# Replacements in a nanobody against an Elysia marginata Pol polyprotein

The target is a sequence from the retrovirus-related Pol polyprotein of Elysia marginata: MSSAAGPRNQQLFLTDSYSGRRFLVDTGAQVSAVPASRFDRRSGPNDNPLQAANGTTIATYGSRNVSLCFNGRTYTARLIVADIRQPLLGADFSGSIIYW

The starting nanobody, numbered sequentially along its chain: QVQLQESGGGSVQAGGSLRLSCVASGSNFRFYNFDWYRQAPGKQRELVAGINTDGNTLYGDFVKGRFTISRDNAKNTVYLQMDSLKPEDTAVYYCAAELQYSPSDDPDYWGHGTQVTVSS

Structure prediction before any mutation:
């Protein structure tokens, strides 16, 4: 469900009040991810790339456990570090948030 | 808004040492990566060192083990220890910050800079 052709005019974002980062909520994605930085890319991509909806591969550089705060509630999430531009909350995390 | 204030610059003889400090205010310090850049007259600004929120570091090739970046989250301060200084290290040194997990490595905030002058 997360793709370049997805429902752009109906996108849901949540802002992590700890960092101020905006996350796109995409229940069609199976994983949650954040953009890689130059620190992450120094080690090179790992052997476990992500698959985009259009069939292209997305390089990944590991994962991180982070604390996020949405609507006054704290969550712990495992975020894949990847060559994406938009922080993303997928179904692995965002199921509990959808019921709001 | 993040505000960055550098200090610790000055003049030193070649082979000497200086320690730069950068105090950050107006932000959640622990969610930012911090960098030191430098710019000599007539040259482009170049990355000296960076430190992410986990304390992982990176350095420009010219550093060759002479400089050490560190951070103290309790004091909202980033440091650059500069040892074995050479005249070519003469430049204005800038502290910079970017939010972790930004899609760009370009800093979001810049300090005003501190002059370092290394005499022969």
């Amino acid at each position: 469900m997360s793709s370049a052709a997805g429902p752009r005019n109906q996108q849901l974002f949540l802002t992590d009040s700890y960092s101020g980062r905006r996350f796109l909520v995409d229940t069609g994605a199976q994983v949650s991810a954040v953009p890689a930085s130059r620190f992450d890319r120094r080690s090179g991509p790992n052997d476990n790339p992500l698959q985009a909806a259009n069939g292209t591969t997305i390089a990944t550089y590991g994962s991180r456990n982070v604390s996020l705060c949405f609507n006054g509630r704290t969550y712990t999430a495992r975020l894949i570090v990847a060559d994406i531009r938009q922080p993303l909350l997928g179904a692995d995390f965002s199921g509990s948030i959808i019921y709001w | 808004q993040v505000q960055l204030q550098e200090s610790g610059g000055g003049s030193v003889q070649a082979g000497g040492s200086l320690r730069l400090s950068c105090v950050a205010s107006g932000s959640n310090f622990r969610f930012y990566n911090f960098d030191w850049y430098r710019q000599a007259p007539g040259k482009q600004r170049e990355l000296v060192a960076g430190i992410n929120t986990d304390g992982n570091t990176l350095y420009g090739d010219f550093v060759k083990g002479r400089f050490t970046i560190s951070r103290d989250n309790a004091k909202n301060t980033v440091y650059l220890q500069m040892d074995s200084l050479k005249p070519e290290d003469t430049a204005v040194y800038y502290c910079a910050a970017e939010l972790q997990y930004s899609p760009s490595d370009d800093p979001d905030y810049w300090g005003h800079g501190t002059q370092v002058t290394v005499s022969s």

All structures and binding outcomes here are computed predictions rather than measurements.

1. Is the effect of N28D, N52A and Y101Q on affinity positive, negative or null? In the starting binder, N28 (CDR1) grazes target Y18, N52 (CDR2) rests on target F39, and Y101 (CDR3) lies against target R21, V34 and R64, hydrogen bonding to R64. Prediction: Strongly negative. The mutant cannot be placed reliably on the target. Losing the broad tyrosine ring may matter, but the three effects cannot be separated.

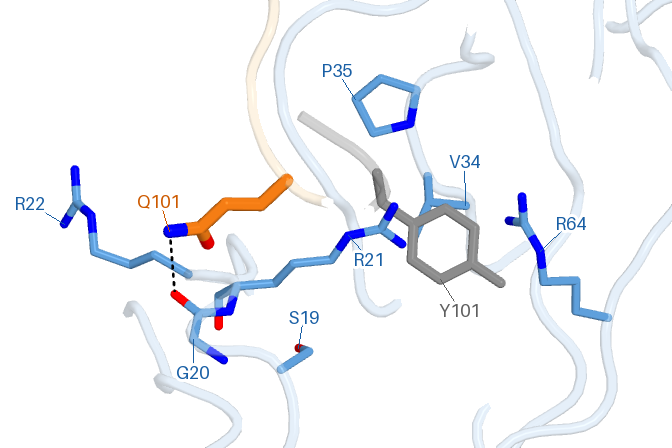
Y101Q near target R21, V34 and R64, with the old side chain gray, the new one orange and target residues blue. Here and below, any dashes link polar atoms that lie close in one sampled model; the text goes by what most predictions agree on, which may be fewer bonds.

2. How does a mutant with N52F, T53E and P103W compare with the starting binder? N52 contacts target F39, neighboring T53 brushes target R64, and P103 in CDR3 sits against target R85. Prediction: It probably underperforms by a wide margin. No dependable pose emerges. The two bulky rings may crowd the interface, though that is a guess.

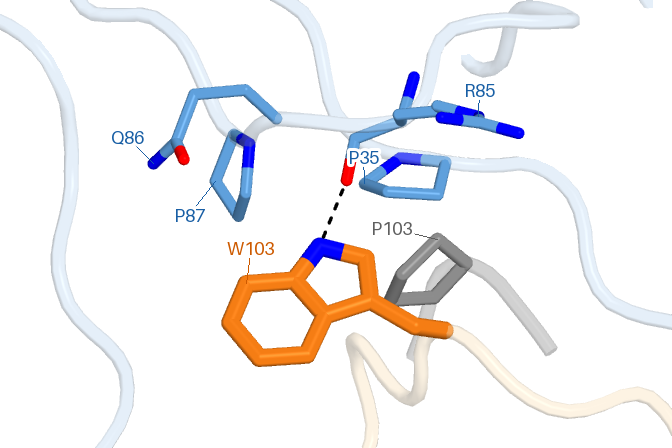
P103W near target P35, R85, Q86 and P87.

3. Imagine the starting binder with D54Y, L58E and Y101D. How would its affinity compare? In CDR2, D54 forms a salt bridge with target R64 and L58 lies against target R38, F39 and R42; Y101 meets target R21, V34 and R64. Prediction: Lower affinity. Y54 hydrogen bonds to R64, E58 pairs with R38 but leaves R42, and D101 pairs with R64 but leaves R21 and approaches target D40. Like-charge repulsion and lost packing plausibly outweigh the new salt bridges.

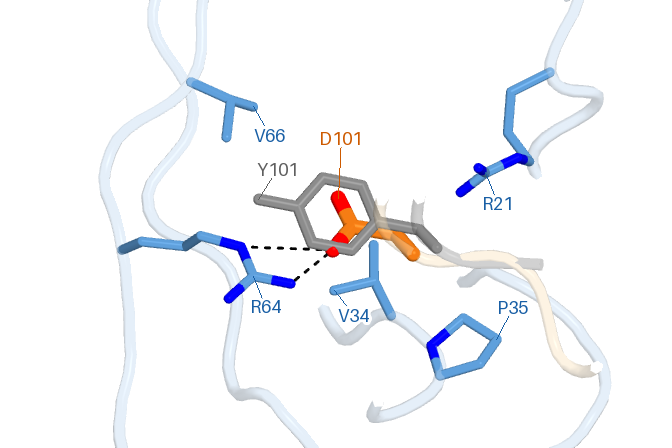
Y101D near target R21, V34 and R64.

4. Do F31L, D35K and T53D raise affinity, lower it or leave it unchanged? In CDR1, F31 covers target Y18 and S19, and D35 pairs with target R38; T53 only skims target R64. Prediction: They lower it sharply. The complex has no trustworthy model. D35K is a natural suspect because it puts a positive charge where an arginine was met, but it is not tested alone.

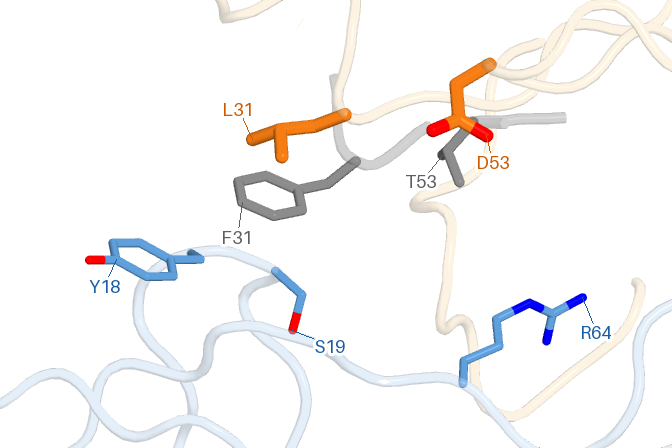
F31L and T53D with target Y18, S19 and R64.

5. How does T53V alone measure up against the starting binder? The threonine in CDR2 makes only faint contact with target R64. Prediction: It probably matches it, and the starting binder is kept. The similarly shaped valine is just as peripheral, suggesting that the hydroxyl contributes little. Elsewhere, binder Y101 trades target R64 for S19, and framework Y37 gains a hydrogen bond to target R38.

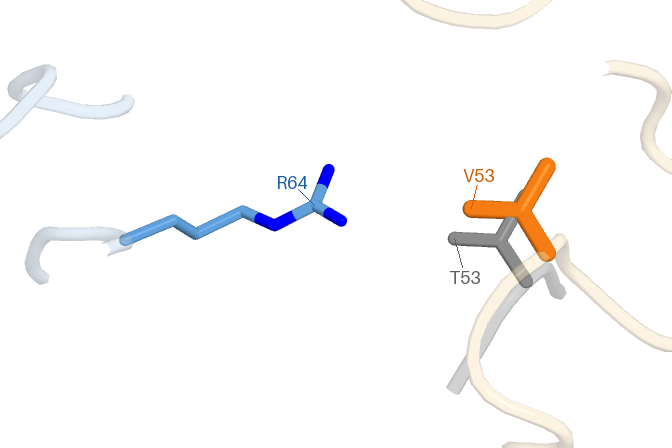
T53V beside target R64.

6. Suppose the only replacement is P103S, at the CDR3 proline that leans on target R85. How would affinity compare? Prediction: Higher affinity, making this the best design so far. Serine only grazes target R85 and Q86, but binder Y101 now reaches target V81 and binder D105 reaches target S37. Removing proline's backbone constraint may let the loop settle more favorably.

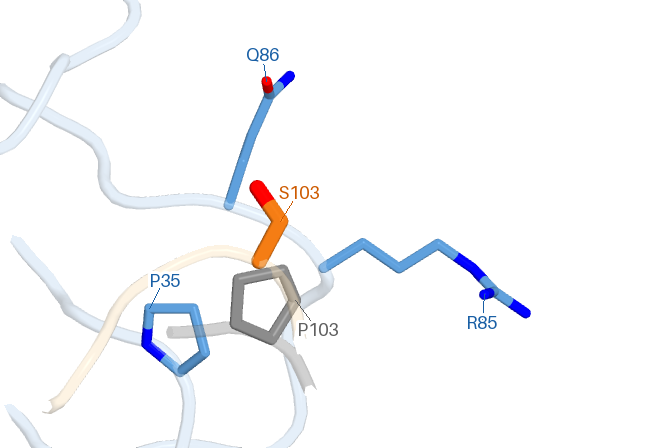
P103S near target P35, R85 and Q86.

7. Is the effect of adding N28Y, G50D and L99H positive, negative or null? In the best design so far, N28 hydrogen bonds to the backbone of target Y18, G50 (CDR2) hardly reaches target F39, and L99 (CDR3) contacts target S19 and R21. Prediction: Positive, and all three are carried forward. Y28 spreads over target Y18, S19 and G20. D50 meets F39 and forms a salt bridge with target R42, while H99 hydrogen bonds to R21 and the S19 backbone. Each looks complementary, but the pose also shifts, so the credit stays shared.

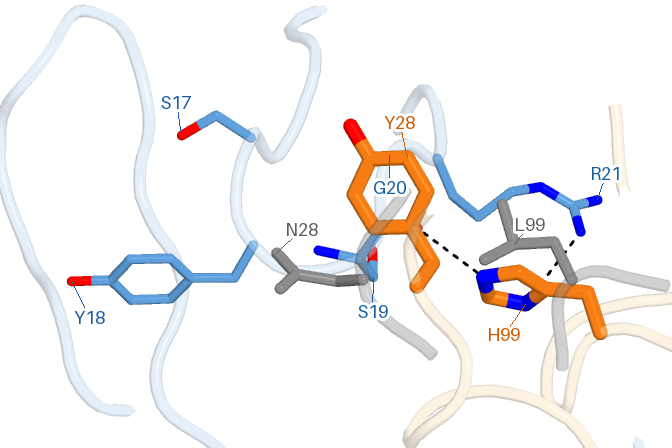
L99H and N28Y along target S17 to R21.

8. How does a mutant with Y28W, I51F and E98D compare with the best design so far? Y28 covers target Y18 to G20, I51 (CDR2) brushes target F39, and E98 (CDR3) holds target R38 through packing, a salt bridge and a hydrogen bond to its backbone. Prediction: It probably underperforms badly. Its placement is uncertain. Aspartate keeps the charge but may be too short for R38, and either enlarged side chain could also interfere.

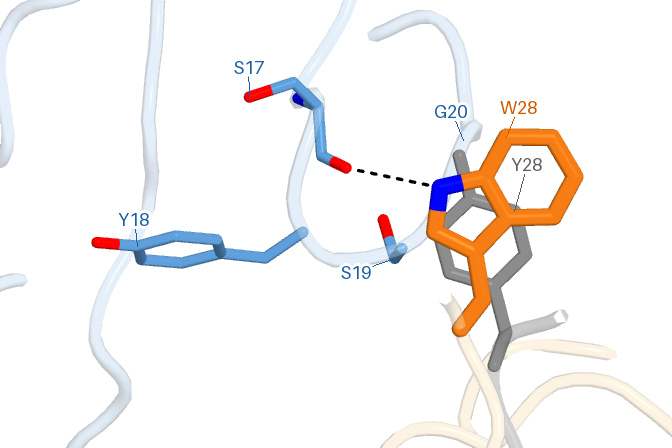
Y28W near target S17 to G20.

9. Imagine the best design so far with D54E, N56G and E98S. How would its affinity compare? D54 pairs with target R64, N56 (CDR2) rests on target F39, and E98 grips target R38. Prediction: Lower affinity. Neither E54 nor S98 keeps a stable contact, and G56 scarcely reaches F39. Binder D50 switches from target R42 to R38. The lost salt bridges are a likely cause, and the longer acid at 54 suggests that geometry matters alongside charge.

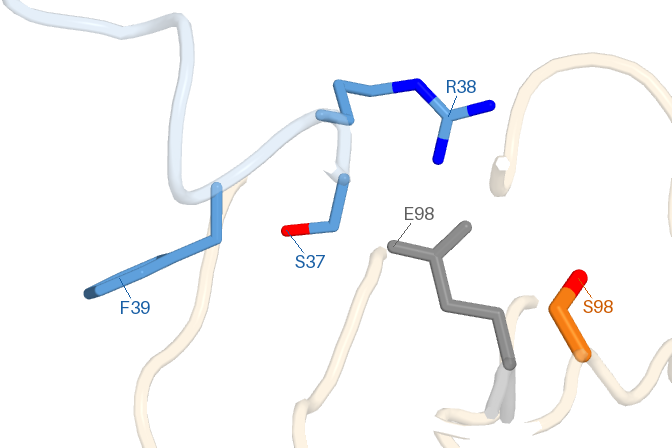
E98S near target S37, R38 and F39.

10. Is the effect of D105G on affinity positive, negative or null? This CDR3 aspartate forms a salt bridge with target R41, and its backbone hydrogen bonds to target R38. Prediction: Negative. Glycine retains only a light touch on R38, and the backbone bond from binder S104 to R41 disappears too. The aspartate probably both matches the positive charge and steadies the loop.

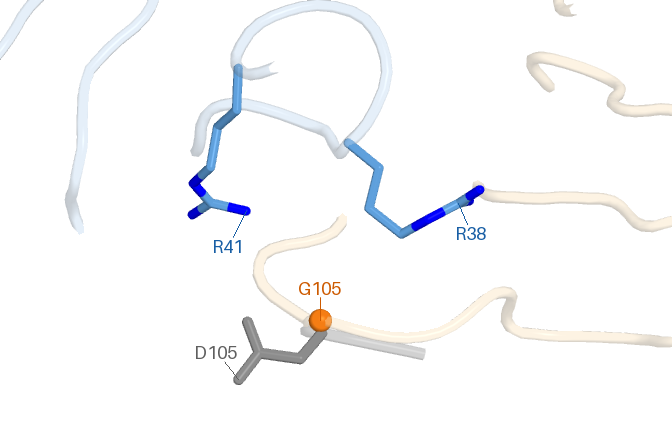
D105G near target R38 and R41.

11. How do Y28W, I51V and D106E fare against the best design so far? Y28 lies along target Y18 to G20, while I51 and D106 (CDR3) only skim target F39 and R38, respectively. Prediction: The mutant probably underperforms. V51 and E106 remain marginal, W28 merely grazes target S19, and binder D105 loses its backbone bond to R38. Both mutants containing Y28W fall behind, hinting that tryptophan fits this loop less well than tyrosine.

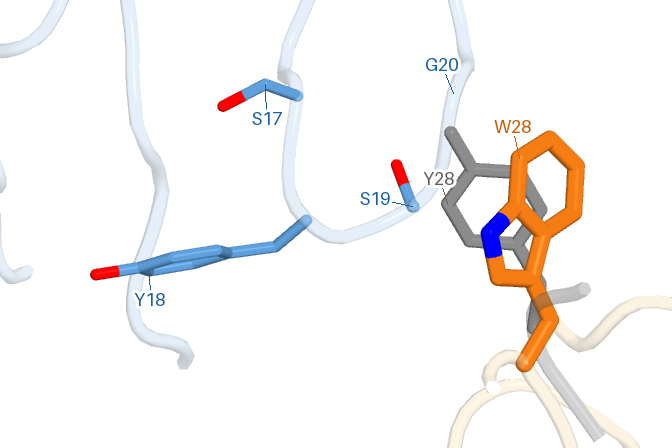
Y28W beside target S17, Y18, S19 and G20.

12. Picture the best design so far with T53V, Q100I and P107G. How would its affinity compare? T53 brushes target R64; in CDR3, Q100 lightly touches target P35, S37 and R64, and P107 rests on target R38. Prediction: Higher affinity, and all three are carried forward. V53 and I100 stay peripheral, and G107 has no lasting contact. Binder Y32 gains a hydrogen bond to target R21 as H99 loses its own, while E98 and H99 settle against target S37 and S19, respectively. The replaced residues' contacts do not explain the gain; CDR3 may be adjusting. T53V was neutral earlier, which tentatively points to the other two.

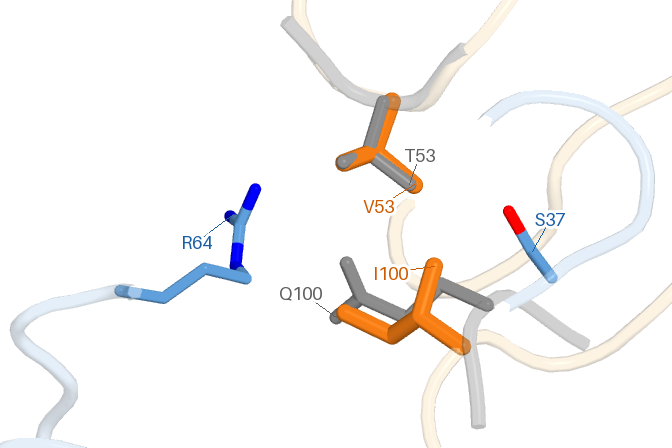
Q100I and T53V near target S37 and R64.

13. Does S102N raise affinity, lower it or leave it unchanged? The CDR3 serine makes slight contact with target R21, P35 and P87. Prediction: Roughly unchanged, so serine stays. Asparagine hydrogen bonds to R21, but such a bond may only replace one made with water.

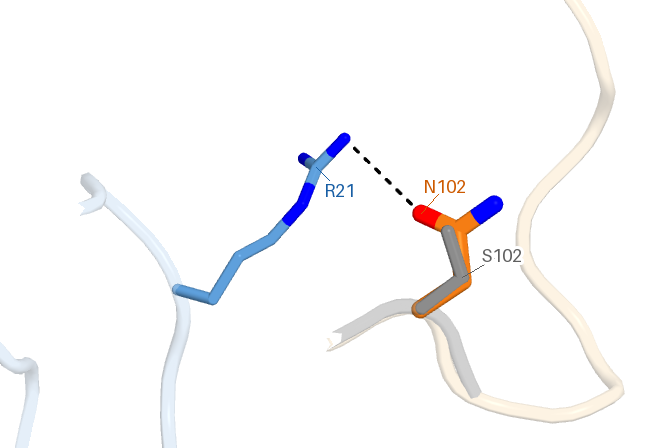
S102N beside target R21.

14. How does a mutant with D50G, N52D and H99L compare with the best design so far? D50 pairs with target R42 and, like N52, contacts target F39. H99 lies against target S19 and R21 and bonds to the S19 backbone. Prediction: It probably underperforms by a long way. G50 loses the salt bridge, D52 still meets F39, and L99 keeps only R21. Binder Y101 moves from target S19 and F23 to R64, and binder Y32 loses its bond to R21. The missing polar contacts are a plausible cause, and a charge at 52 may not suit F39.

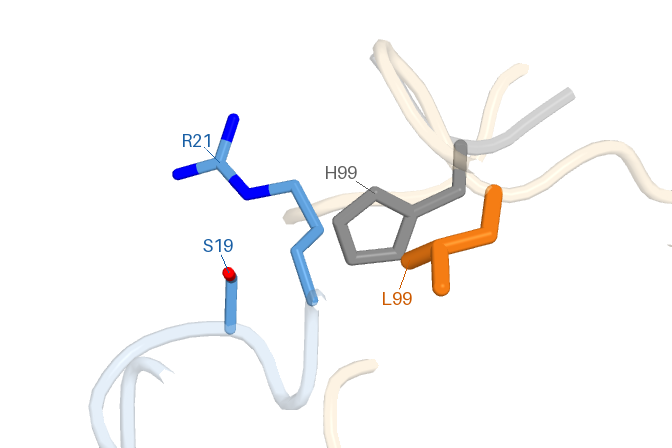
H99L near target S19 and R21.

15. Imagine the best design so far with Y28N, H99L and S104P. How would its affinity compare? Y28 covers target Y18 to G20, H99 contacts target S19 and R21, and S104 (CDR3) lies against target R85, sharing a backbone-to-backbone hydrogen bond. Prediction: Lower affinity. N28 makes no consistent contact, L99 only skims its partners, and P104, lacking a backbone NH, leaves R85 and grazes target R41. A new salt bridge from binder D105 to R85 apparently cannot compensate.

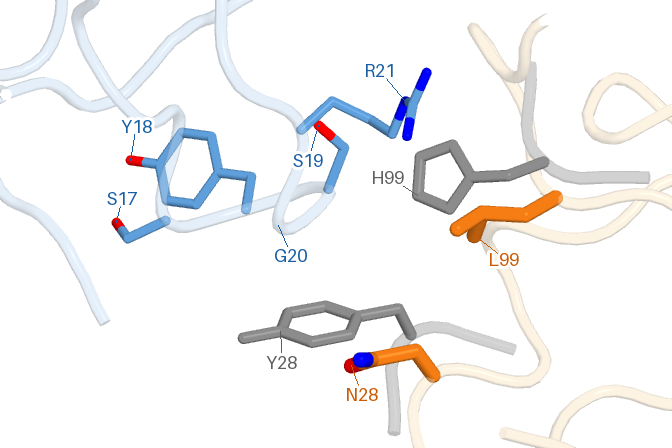
Y28N and H99L along target S17 to R21.

16. Is the effect of D50L, N52S and Y101R positive, negative or null? D50 pairs with target R42, both D50 and N52 meet target F39, and Y101 nestles among target S19, R21, F23, V34 and L79. Prediction: Strongly negative. No convincing pose is found. Leucine cannot form the salt bridge, and arginine seems ill suited to a partly hydrophobic patch beside R21, though neither effect is isolated.

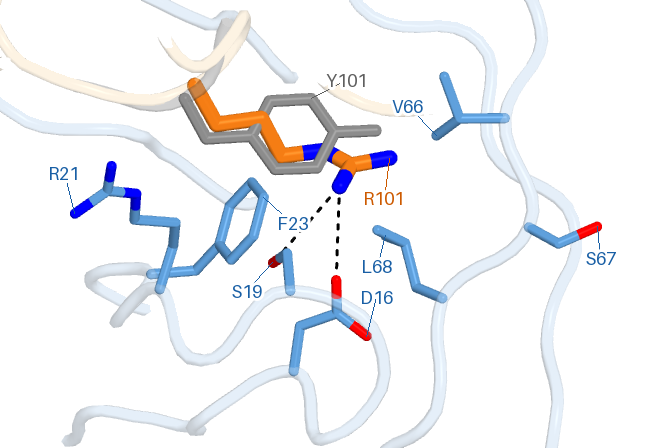
Y101R near target S19, R21, F23 and L68.

17. How do the CDR3 replacements A97D, E98W and S102V fare against the best design so far? A97 brushes target R38, E98 contacts target S37 and anchors R38, and S102 grazes target R21, P35 and P87. Prediction: The mutant probably underperforms severely. It cannot be positioned with confidence. Losing glutamate's hold on R38 would fit the other mutants at 98, but each includes further replacements.

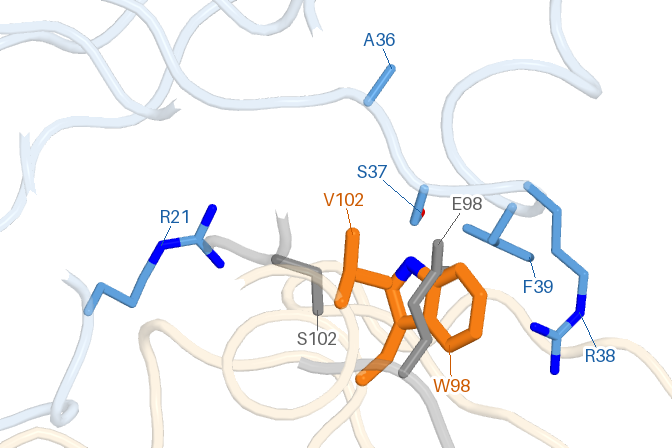
E98W and S102V near target R21, S37, R38 and F39.

The best design overall is mutant 12, predicted to bind far better than the start, with a confidently modelled interface. It carries N28Y, G50D, T53V, L99H, Q100I, P103S and P107G: QVQLQESGGGSVQAGGSLRLSCVASGSYFRFYNFDWYRQAPGKQRELVADINVDGNTLYGDFVKGRFTISRDNAKNTVYLQMDSLKPEDTAVYYCAAEHIYSSSDDGDYWGHGTQVTVSS

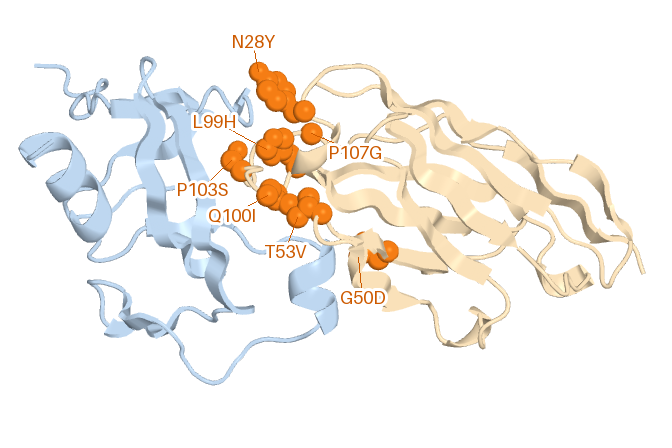
The final complex, with the target pale blue, the binder pale orange and side chains that differ from the start as orange spheres.

The predictions favor well-placed acids facing this target's arginines. Binder D35, E98 and D108 pair with target R38, D35 and D50 with R42, D54 with R64, and D106 with R21. Aspartate also beats glycine at binder position 105, although its salt bridge is absent from the final model.

They also favor rings along the target's Y18 to R21 stretch: binder Y28 and F31 for packing, Y32 and H99 for hydrogen bonds, and Y101 reaching target F23, V34 and L79. Binder N52, N56 and L58 join D50 around target F39. In CDR3, serine is preferred over proline at 103, and S104 bonds to the backbone of target R85. Binder positions 53 and 102 tolerate the modest replacements tried alone.

The predictions argue against removing or resizing the paired acids, placing positive charges near the arginines, putting tryptophan at binder position 28, and replacing binder N52, H99 or Y101. Most of these warnings come from combined replacements, so the blame on any one position remains an inference.